Scientist: What is the starting design, and how does it sit? I have a minibinder against a Pseudomonadota protein of the P-II nitrogen regulatory family.

Target sequence: MNAIAQRLLTIVCESVLEPFLEEELPKLGVHGYTITDARGLGSHGRRSGAWRKEGNIRVEILCDEALAEVIVTHLRAEYERDYGLLIFSAPVQVHSA

Starting binder: MKKIEELFKELEELFSEFKVIFSEDSIEELEEKVFEKIDKGHYDEVEEALRNLNKNVGDDFNSYSENGKKVARKVFKVILKLIAEVRRLAR

This is the structural model for those sequences.
């Protein structure tokens, strides 16, 4: 078995944040990520109308725990107060090289 | 309100720097409508207008020159701050 243990870090946020994520993630050391369009309803209801049915994205990053911590800390400090932002991670086995 | 006025001034300066991106006339008109809607408490309409501007800039981003892209990134930042300030007013 050649799987590599990493974390899948998932960021669900408003699409207006996309240009900033694309600029900032490489600076934090992220070299690969996937962005998809997303829509839905947050279970918290949210700090408000910050969460919209449309105009959201989901960003997925495979990274180690240390990098995940750096990313989470940065994004929460910069965006959590004023924008729709949901971040979670899970351990995964990476089966490709 | 002062923060929003400052942000629109910054937006207007960015538009004047690179007219190729947008019509200058539209920023003054946008500002006027935004303040009118704020006075009426129509915060959702303000946010929608700002998101539309963001989308228009984003749709054309890859076609801009290197300098145009630098201006567009500053425009995105101002728009993001405007959305945040409108949400603070709506609370």
């Amino acid at each position: 078995m050649n799987a590599i243990a990493q974390r899948l870090l998932t960021i669900v946020c408003e699409s207006v944040l996309e240009p900033f994520l694309e600029e900032e993630l490489p600076k934090l050391g992220v070299h690969g990520y996937t962005i998809t369009d997303a829509r839905g309803l947050g279970s918290h209801g949210r700090r408000s109308g910050a969460w919209r049915k449309e105009g959201n994205i989901r960003v997925e990053i495979l990274c180690d725990e240390a990098l995940a911590e750096v990313i989470v800390t940065h994004l929460r400090a910069e965006y959590e107060r004023d924008y729709g932002l949901l971040i979670f991670s899970a351990p995964v086995q990476v089966h490709s090289a | 309100m002062k923060k929003i006025e400052e942000l629109f001034k910054e937006l207007e300066e960015l538009f004047s720097e690179f007219k190729v991106i947008f019509s200058e006339d539209s920023i003054e008109e946008l500002e006027e409508k935004v303040f009118e809607k704020i006075d009426k408490g129509h915060y959702d309409e303000v946010e929608e207008a700002l998101r539309n501007l963001n989308k228009n800039v984003g749709d054309d981003f890859n076609s801009y020159s290197e300098n145009g892209k630098k201006v567009a990134r500053k425009v995105f930042k101002v728009i993001l701050k405007l959305i945040a300030e409108v949400r603070r007013l709506a609370r």

Colleague: All structures and binding outcomes here are model predictions, not measurements. The binder docks through its third and fourth helices. On helix 4, its Phe76, Lys77 and Leu80 cover a hydrophobic patch made of the target's Val16, Leu17, Pro19, Phe20 and Tyr83. Binder Arg51, on helix 3, and Arg87 form salt bridges with target Glu14, while binder Arg88 pairs with target Asp82.

Scientist: What does Leu80Ile do to the binder?

Colleague: Predicted binding is essentially unchanged, so the starting design remains the incumbent. Leucine lies against the target's Val16, Leu17, Phe20 and Tyr83. Isoleucine loses Leu17 but keeps the rest, along with a backbone hydrogen bond to Tyr83. A similarly sized hydrophobic residue seems to serve about as well.

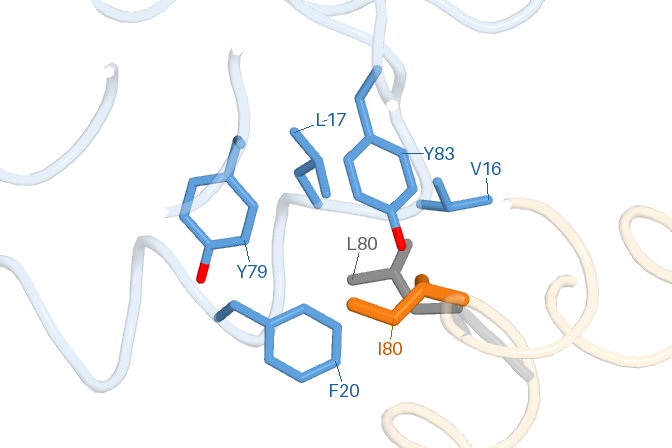
Leu80Ile near target Val16, Leu17, Phe20 and Tyr83, with the old side chain gray, the new one orange and target residues blue. These views use one predicted model apiece and draw its polar contacts as dashes; the text counts only contacts that most of the models share.

Scientist: And Arg73Lys, on the same helix?

Colleague: Predicted affinity decreases. The arginine only grazes target Glu23, and the lysine candidate cannot be placed reliably. With the charge preserved, so faint a contact hardly explains the loss.

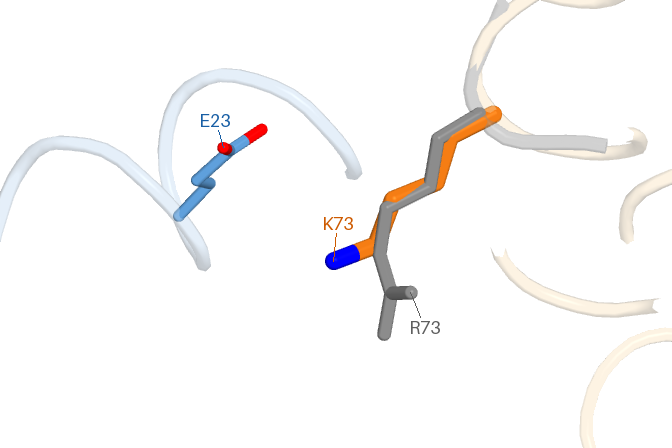
Arg73Lys near target Glu23, with the candidate overlaid on the incumbent's pose.

Scientist: What about Arg51Asp, on helix 3?

Colleague: That candidate is predicted to bind far more weakly. The arginine pairs with target Glu14 and rests against target Val16 and Arg52. Aspartate gives no dependable docking, plausibly because it is too short for that packing and brings negative charge toward Glu14.

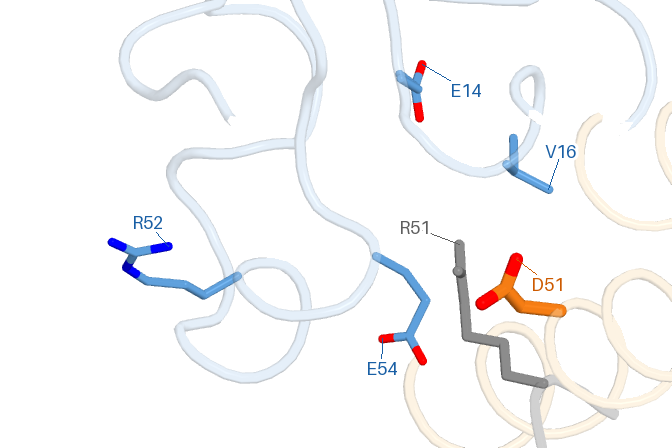
Arg51Asp with target Glu14, Val16, Arg52 and Glu54.

Scientist: Suppose we combine Arg51Leu + Leu80Glu + Arg88Trp.

Colleague: The modelled interface deteriorates sharply, and the binder's position becomes uncertain. The arginines that pair with target Glu14 and Asp82 disappear, and a carboxylate replaces the leucine on the hydrophobic patch. Any of these could hurt, and their effects cannot be separated.

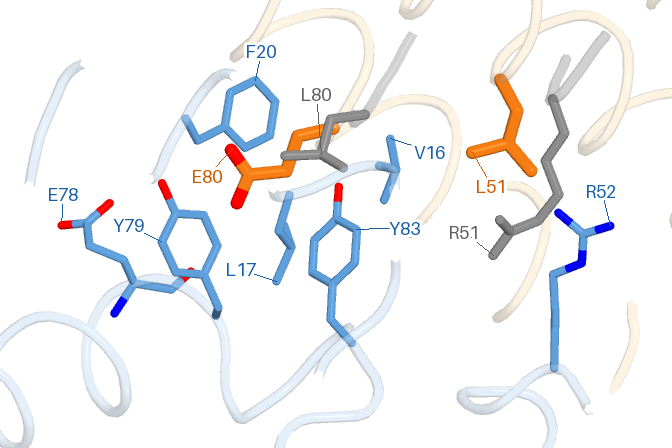
Leu80Glu and Arg51Leu with target Val16, Leu17, Phe20, Arg52 and Tyr83.

Scientist: How does Arg51Glu + Phe76Trp + Ala84Ile fare?

Colleague: Predicted affinity is much lower, with no trustworthy pose. Binder Phe76, on target Pro19 and Phe20, and binder Ala84, on target Asp82 and Tyr83, both grow and might crowd the surface. This is also another loss involving Arg51, consistent with that arginine mattering.

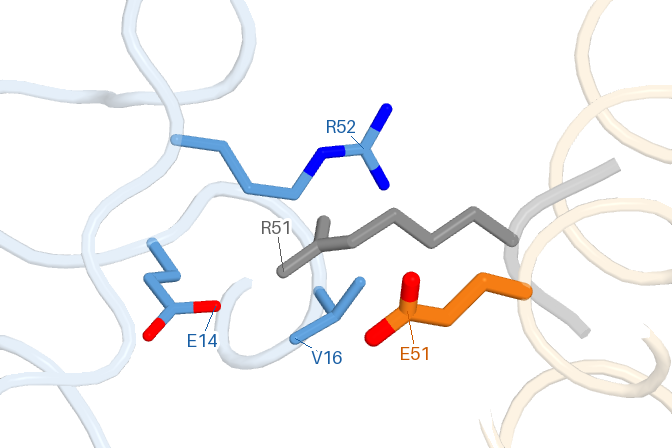
Arg51Glu with target Glu14, Val16 and Arg52.

Scientist: What happens with Leu80Ala alone?

Colleague: Predicted binding is greatly reduced, and no clear docking emerges. A methyl group can hardly span the target's Val16, Leu17, Phe20 and Tyr83. Since isoleucine is tolerated, I infer that this position needs hydrophobic bulk more than one exact shape.

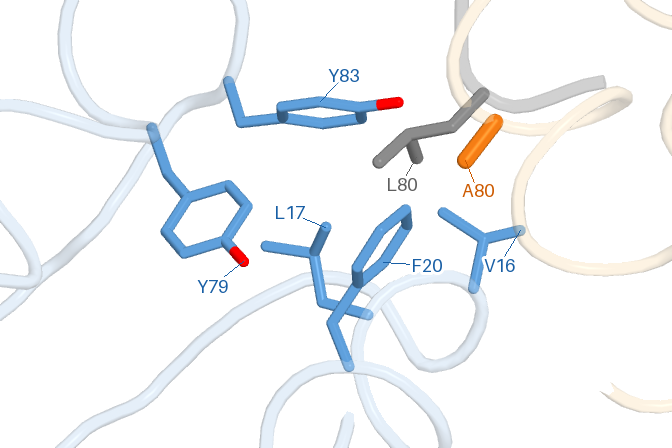
Leu80Ala with target Val16, Leu17, Phe20 and Tyr83.

Scientist: And Glu48Asp + Ile83Leu + Ala84Ile?

Colleague: Predicted affinity is lower, and the placement is unreliable. In the incumbent, binder Glu48 makes no lasting contact and binder Ile83 just brushes target Val16. Ala84 sits directly against target Asp82 and Tyr83, so crowding there is a reasonable suspicion, though unproven.

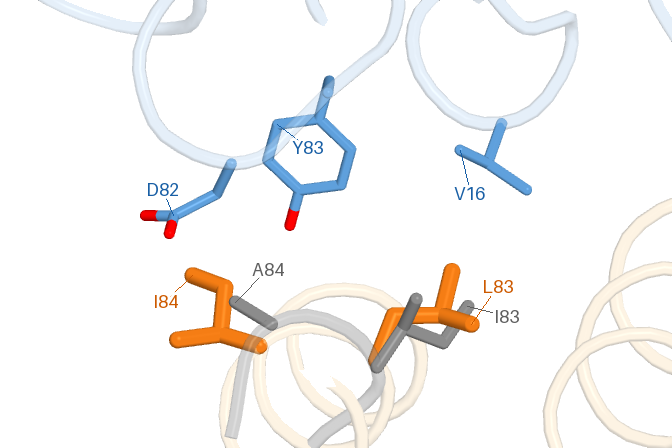
Ala84Ile and Ile83Leu with target Val16, Asp82 and Tyr83.

Scientist: What does Glu13Lys do on helix 1?

Colleague: Predicted binding stays about the same, and the incumbent stands. Neither side chain engages the target, which probably explains why reversing the charge matters little. Elsewhere, binder Glu47 no longer sits near the like-charged target Glu14, without evident benefit.

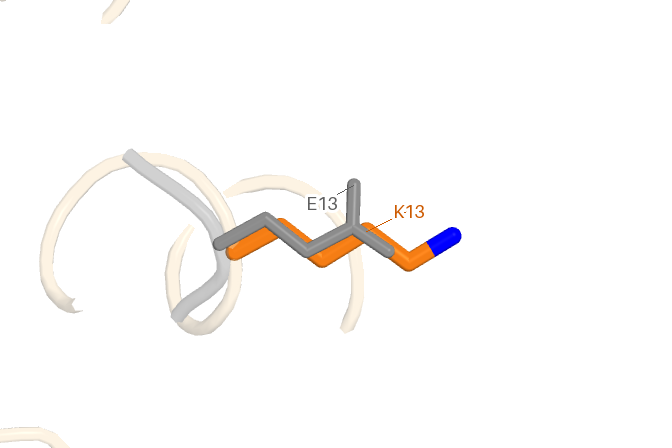
Glu13Lys, with no target residue close enough to draw.

Scientist: Next is Glu47Asp + Arg73Leu.

Colleague: Predicted affinity increases greatly, and this candidate becomes the incumbent. Neither new side chain holds a steady target contact. The shorter acid is clear of target Glu14, but that repulsion also vanishes with Glu13Lys, so its relief is unlikely to be the whole story.

Elsewhere, binder Asn54 settles against target Val16, while binder Ala84 loses target Tyr83. Binder Arg91, in the terminal loop, gains a salt bridge with target Asp82 and a hydrogen bond to the backbone of target Arg81. A small shift in seating may be responsible, but neither mutation can take sole credit.

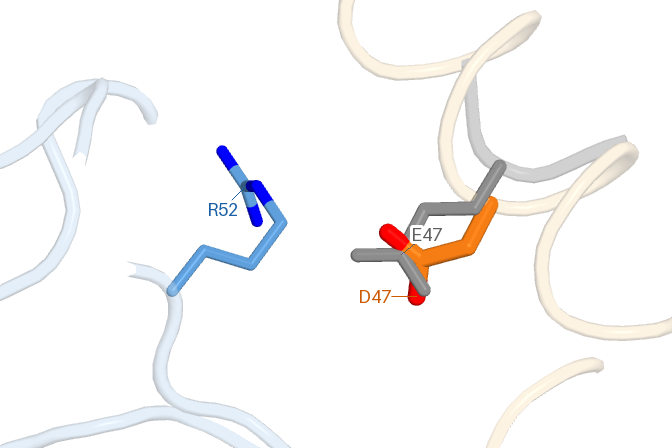
Glu47Asp beside target Arg52.

Scientist: On that incumbent, what does Asn54Phe give?

Colleague: The modelled interface deteriorates badly. Asparagine rests on target Val16, whereas the phenylalanine candidate finds no convincing pose. A ring ought to suit a hydrophobic patch, so perhaps it lacks room among its present neighbors.

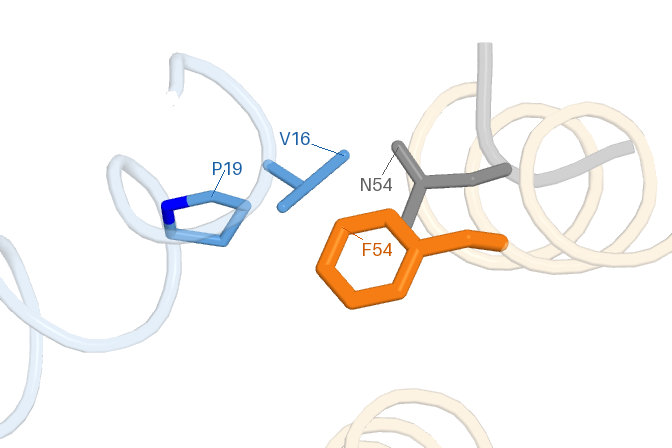
Asn54Phe with target Val16 and Pro19.

Scientist: And Asn54Asp + Phe76Ile + Arg91Gln?

Colleague: Predicted binding is much reduced, and the docking is uncertain. This puts a charge by target Val16, removes the ring lying on target Pro19 and Phe20, and gives up the positive partner that position 91 offers target Asp82. The blame cannot be divided.

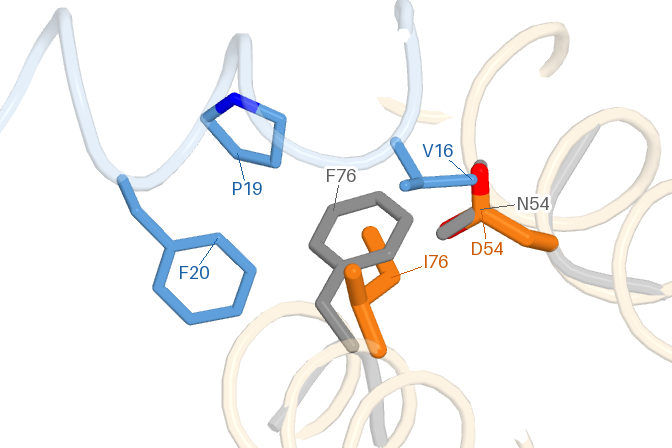
Phe76Ile and Asn54Asp near target Val16, Pro19 and Phe20, overlaid on the incumbent's pose.

Scientist: What about Phe76Trp by itself?

Colleague: It is predicted to bind much more weakly. Tryptophan still lies on target Pro19 and Phe20, but binder Asn54 loses target Val16. Binder Arg51 picks up that valine and binder Asp47 pairs with target Arg52, evidently without compensating. The larger ring may disturb how the helices sit.

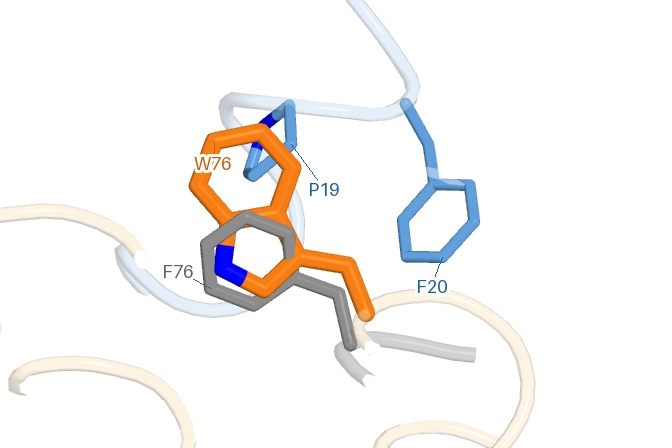
Phe76Trp against target Pro19 and Phe20.

Scientist: How does Glu85Ala turn out?

Colleague: Predicted binding is improved, making this the incumbent. Position 85, on helix 4, has no stable target contact before or after, but binder Asp47 gains a salt bridge with target Arg52. Alanine favors helices and might steady this one, although the contacts establish no cause.

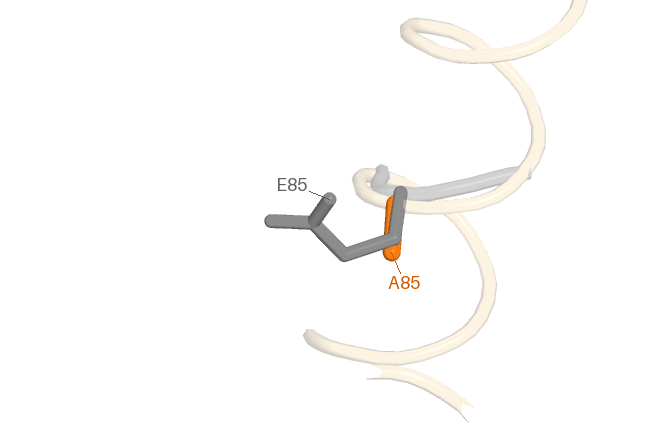
Glu85Ala, with no target residue near enough to show.

Scientist: Then Asp47Thr + Ala84Ile + Arg91Tyr?

Colleague: Predicted affinity decreases steeply, leaving no credible pose. The binder loses the charges with which Asp47 meets target Arg52 and Arg91 meets target Asp82, and adds bulk against Asp82. Ala84Ile again appears in a losing combination, but never alone.

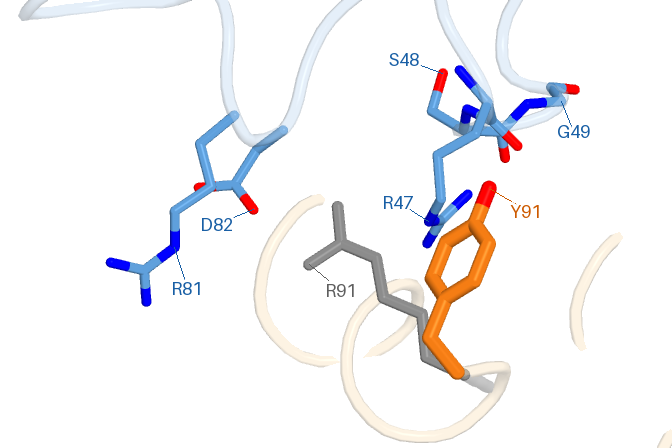
Arg91Tyr near target Arg81 and Asp82, with the candidate overlaid on the incumbent's pose.

Scientist: And Ile83Leu + Arg87Ile?

Colleague: Predicted affinity is far lower, and the binder has no well-defined placement. Its Ile83 only skims target Val16 and Tyr83. Its Arg87 pairs with target Glu14, touches Ala50 and hydrogen-bonds to the Asp82 backbone. An isoleucine side chain cannot supply those polar links, making that the likelier cause, though it is not isolated.

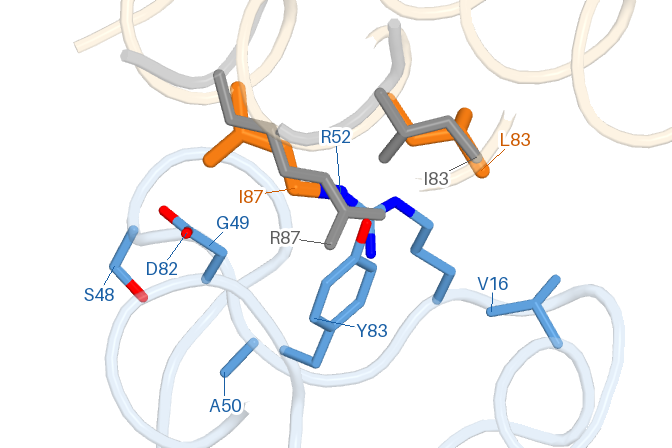
Arg87Ile and Ile83Leu with target Val16, Ala50, Arg52, Asp82 and Tyr83.

Scientist: What does Ile83Phe do?

Colleague: Predicted binding is reduced. The ring makes fuller contact with target Val16, and binder Arg51 regains a bridge to target Glu14 that the incumbent lacks. However, binder Leu80 loses Val16, so the ring may be displacing a more useful contact.

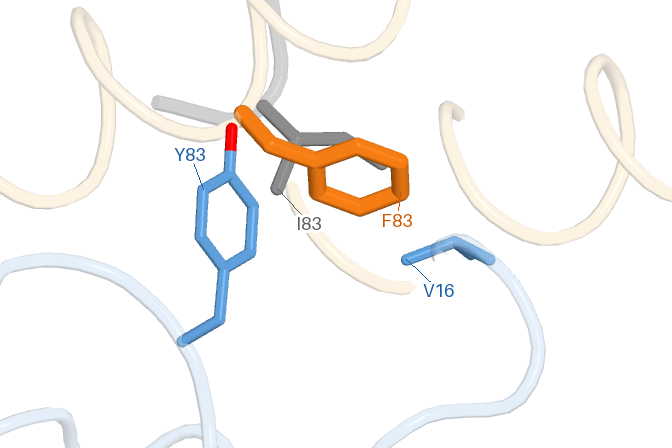
Ile83Phe with target Val16 and Tyr83.

Scientist: What about Asn54Tyr?

Colleague: The modelled interface deteriorates considerably. Like asparagine, tyrosine touches target Val16, and it adds a hydrogen bond to that backbone and contact with target Pro19. But binder Phe76 loses Pro19. The two rings may compete for space, which would also fit Asn54Phe.

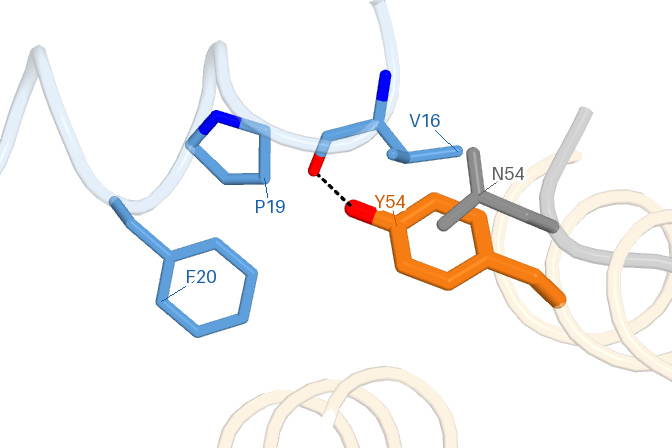
Asn54Tyr with target Val16, Pro19 and Phe20.

Scientist: And Asn54Phe + Phe76Leu + Lys77Arg?

Colleague: This candidate is predicted to bind more tightly and becomes the incumbent. Binder Phe54 extends beyond asparagine's contact with target Val16 to cover Pro19 and Phe20, while binder Leu76 keeps the old ring's contacts with both. Binder Arg77 stays on Phe20 and adds a salt bridge to target Glu24, and binder Arg88 now also leans on target Asp82.

Since Asn54Phe alone does badly, the smaller residue at 76 may make room for the ring. The separate contributions remain unknown.

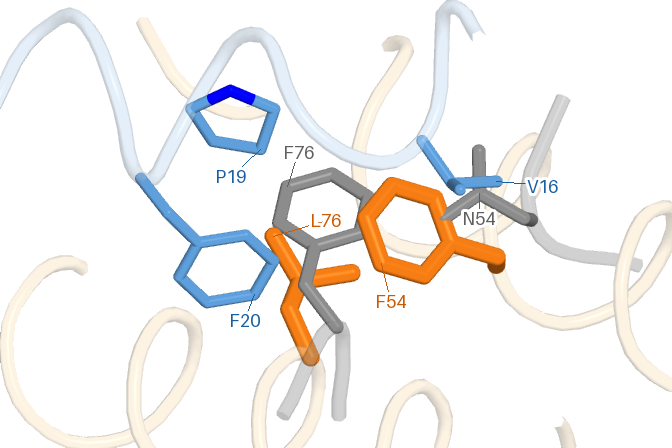
Asn54Phe and Phe76Leu with target Val16, Pro19 and Phe20.

Scientist: Which design is best overall?

Colleague: That last one, carrying Glu47Asp + Asn54Phe + Arg73Leu + Phe76Leu + Lys77Arg + Glu85Ala. Its predicted affinity is much higher than the starting design's, and its interface is modelled with confidence.

Final binder: MKKIEELFKELEELFSEFKVIFSEDSIEELEEKVFEKIDKGHYDEVDEALRNLFKNVGDDFNSYSENGKKVALKVLRVILKLIAAVRRLAR

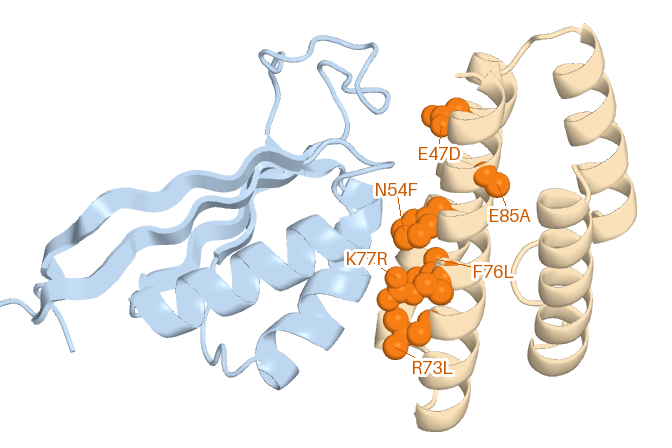
The final complex, with the target pale blue, the binder pale orange and side chains that differ from the start as orange spheres.

Scientist: So what does this target want from a binder?

Colleague: The predictions favor well-fitted hydrophobic cover over its Val16, Leu17, Pro19, Phe20 and Tyr83. That means leucine or isoleucine at binder position 80, and phenylalanine at 54 when accompanied by Leu76 and Arg77.

Around that patch, they favor complementary charges: binder Arg77 for target Glu24, Arg87 for target Glu14, Arg88 and Arg91 for target Asp82, and Asp47 for target Arg52. Binder Arg51 seems worth keeping, although in the final model it lies on target Arg52 without bridging to Glu14. Leu73 and Ala85 accompany gains without steady contacts of their own.

They disfavor shrinking 80 to alanine, an acid at 51, tryptophan at 76, phenylalanine at 83, and a ring at 54 while Phe76 remains. More tentatively, they favor keeping 84 small. An added contact can cost a neighbor its own, so adjacent positions are best chosen together.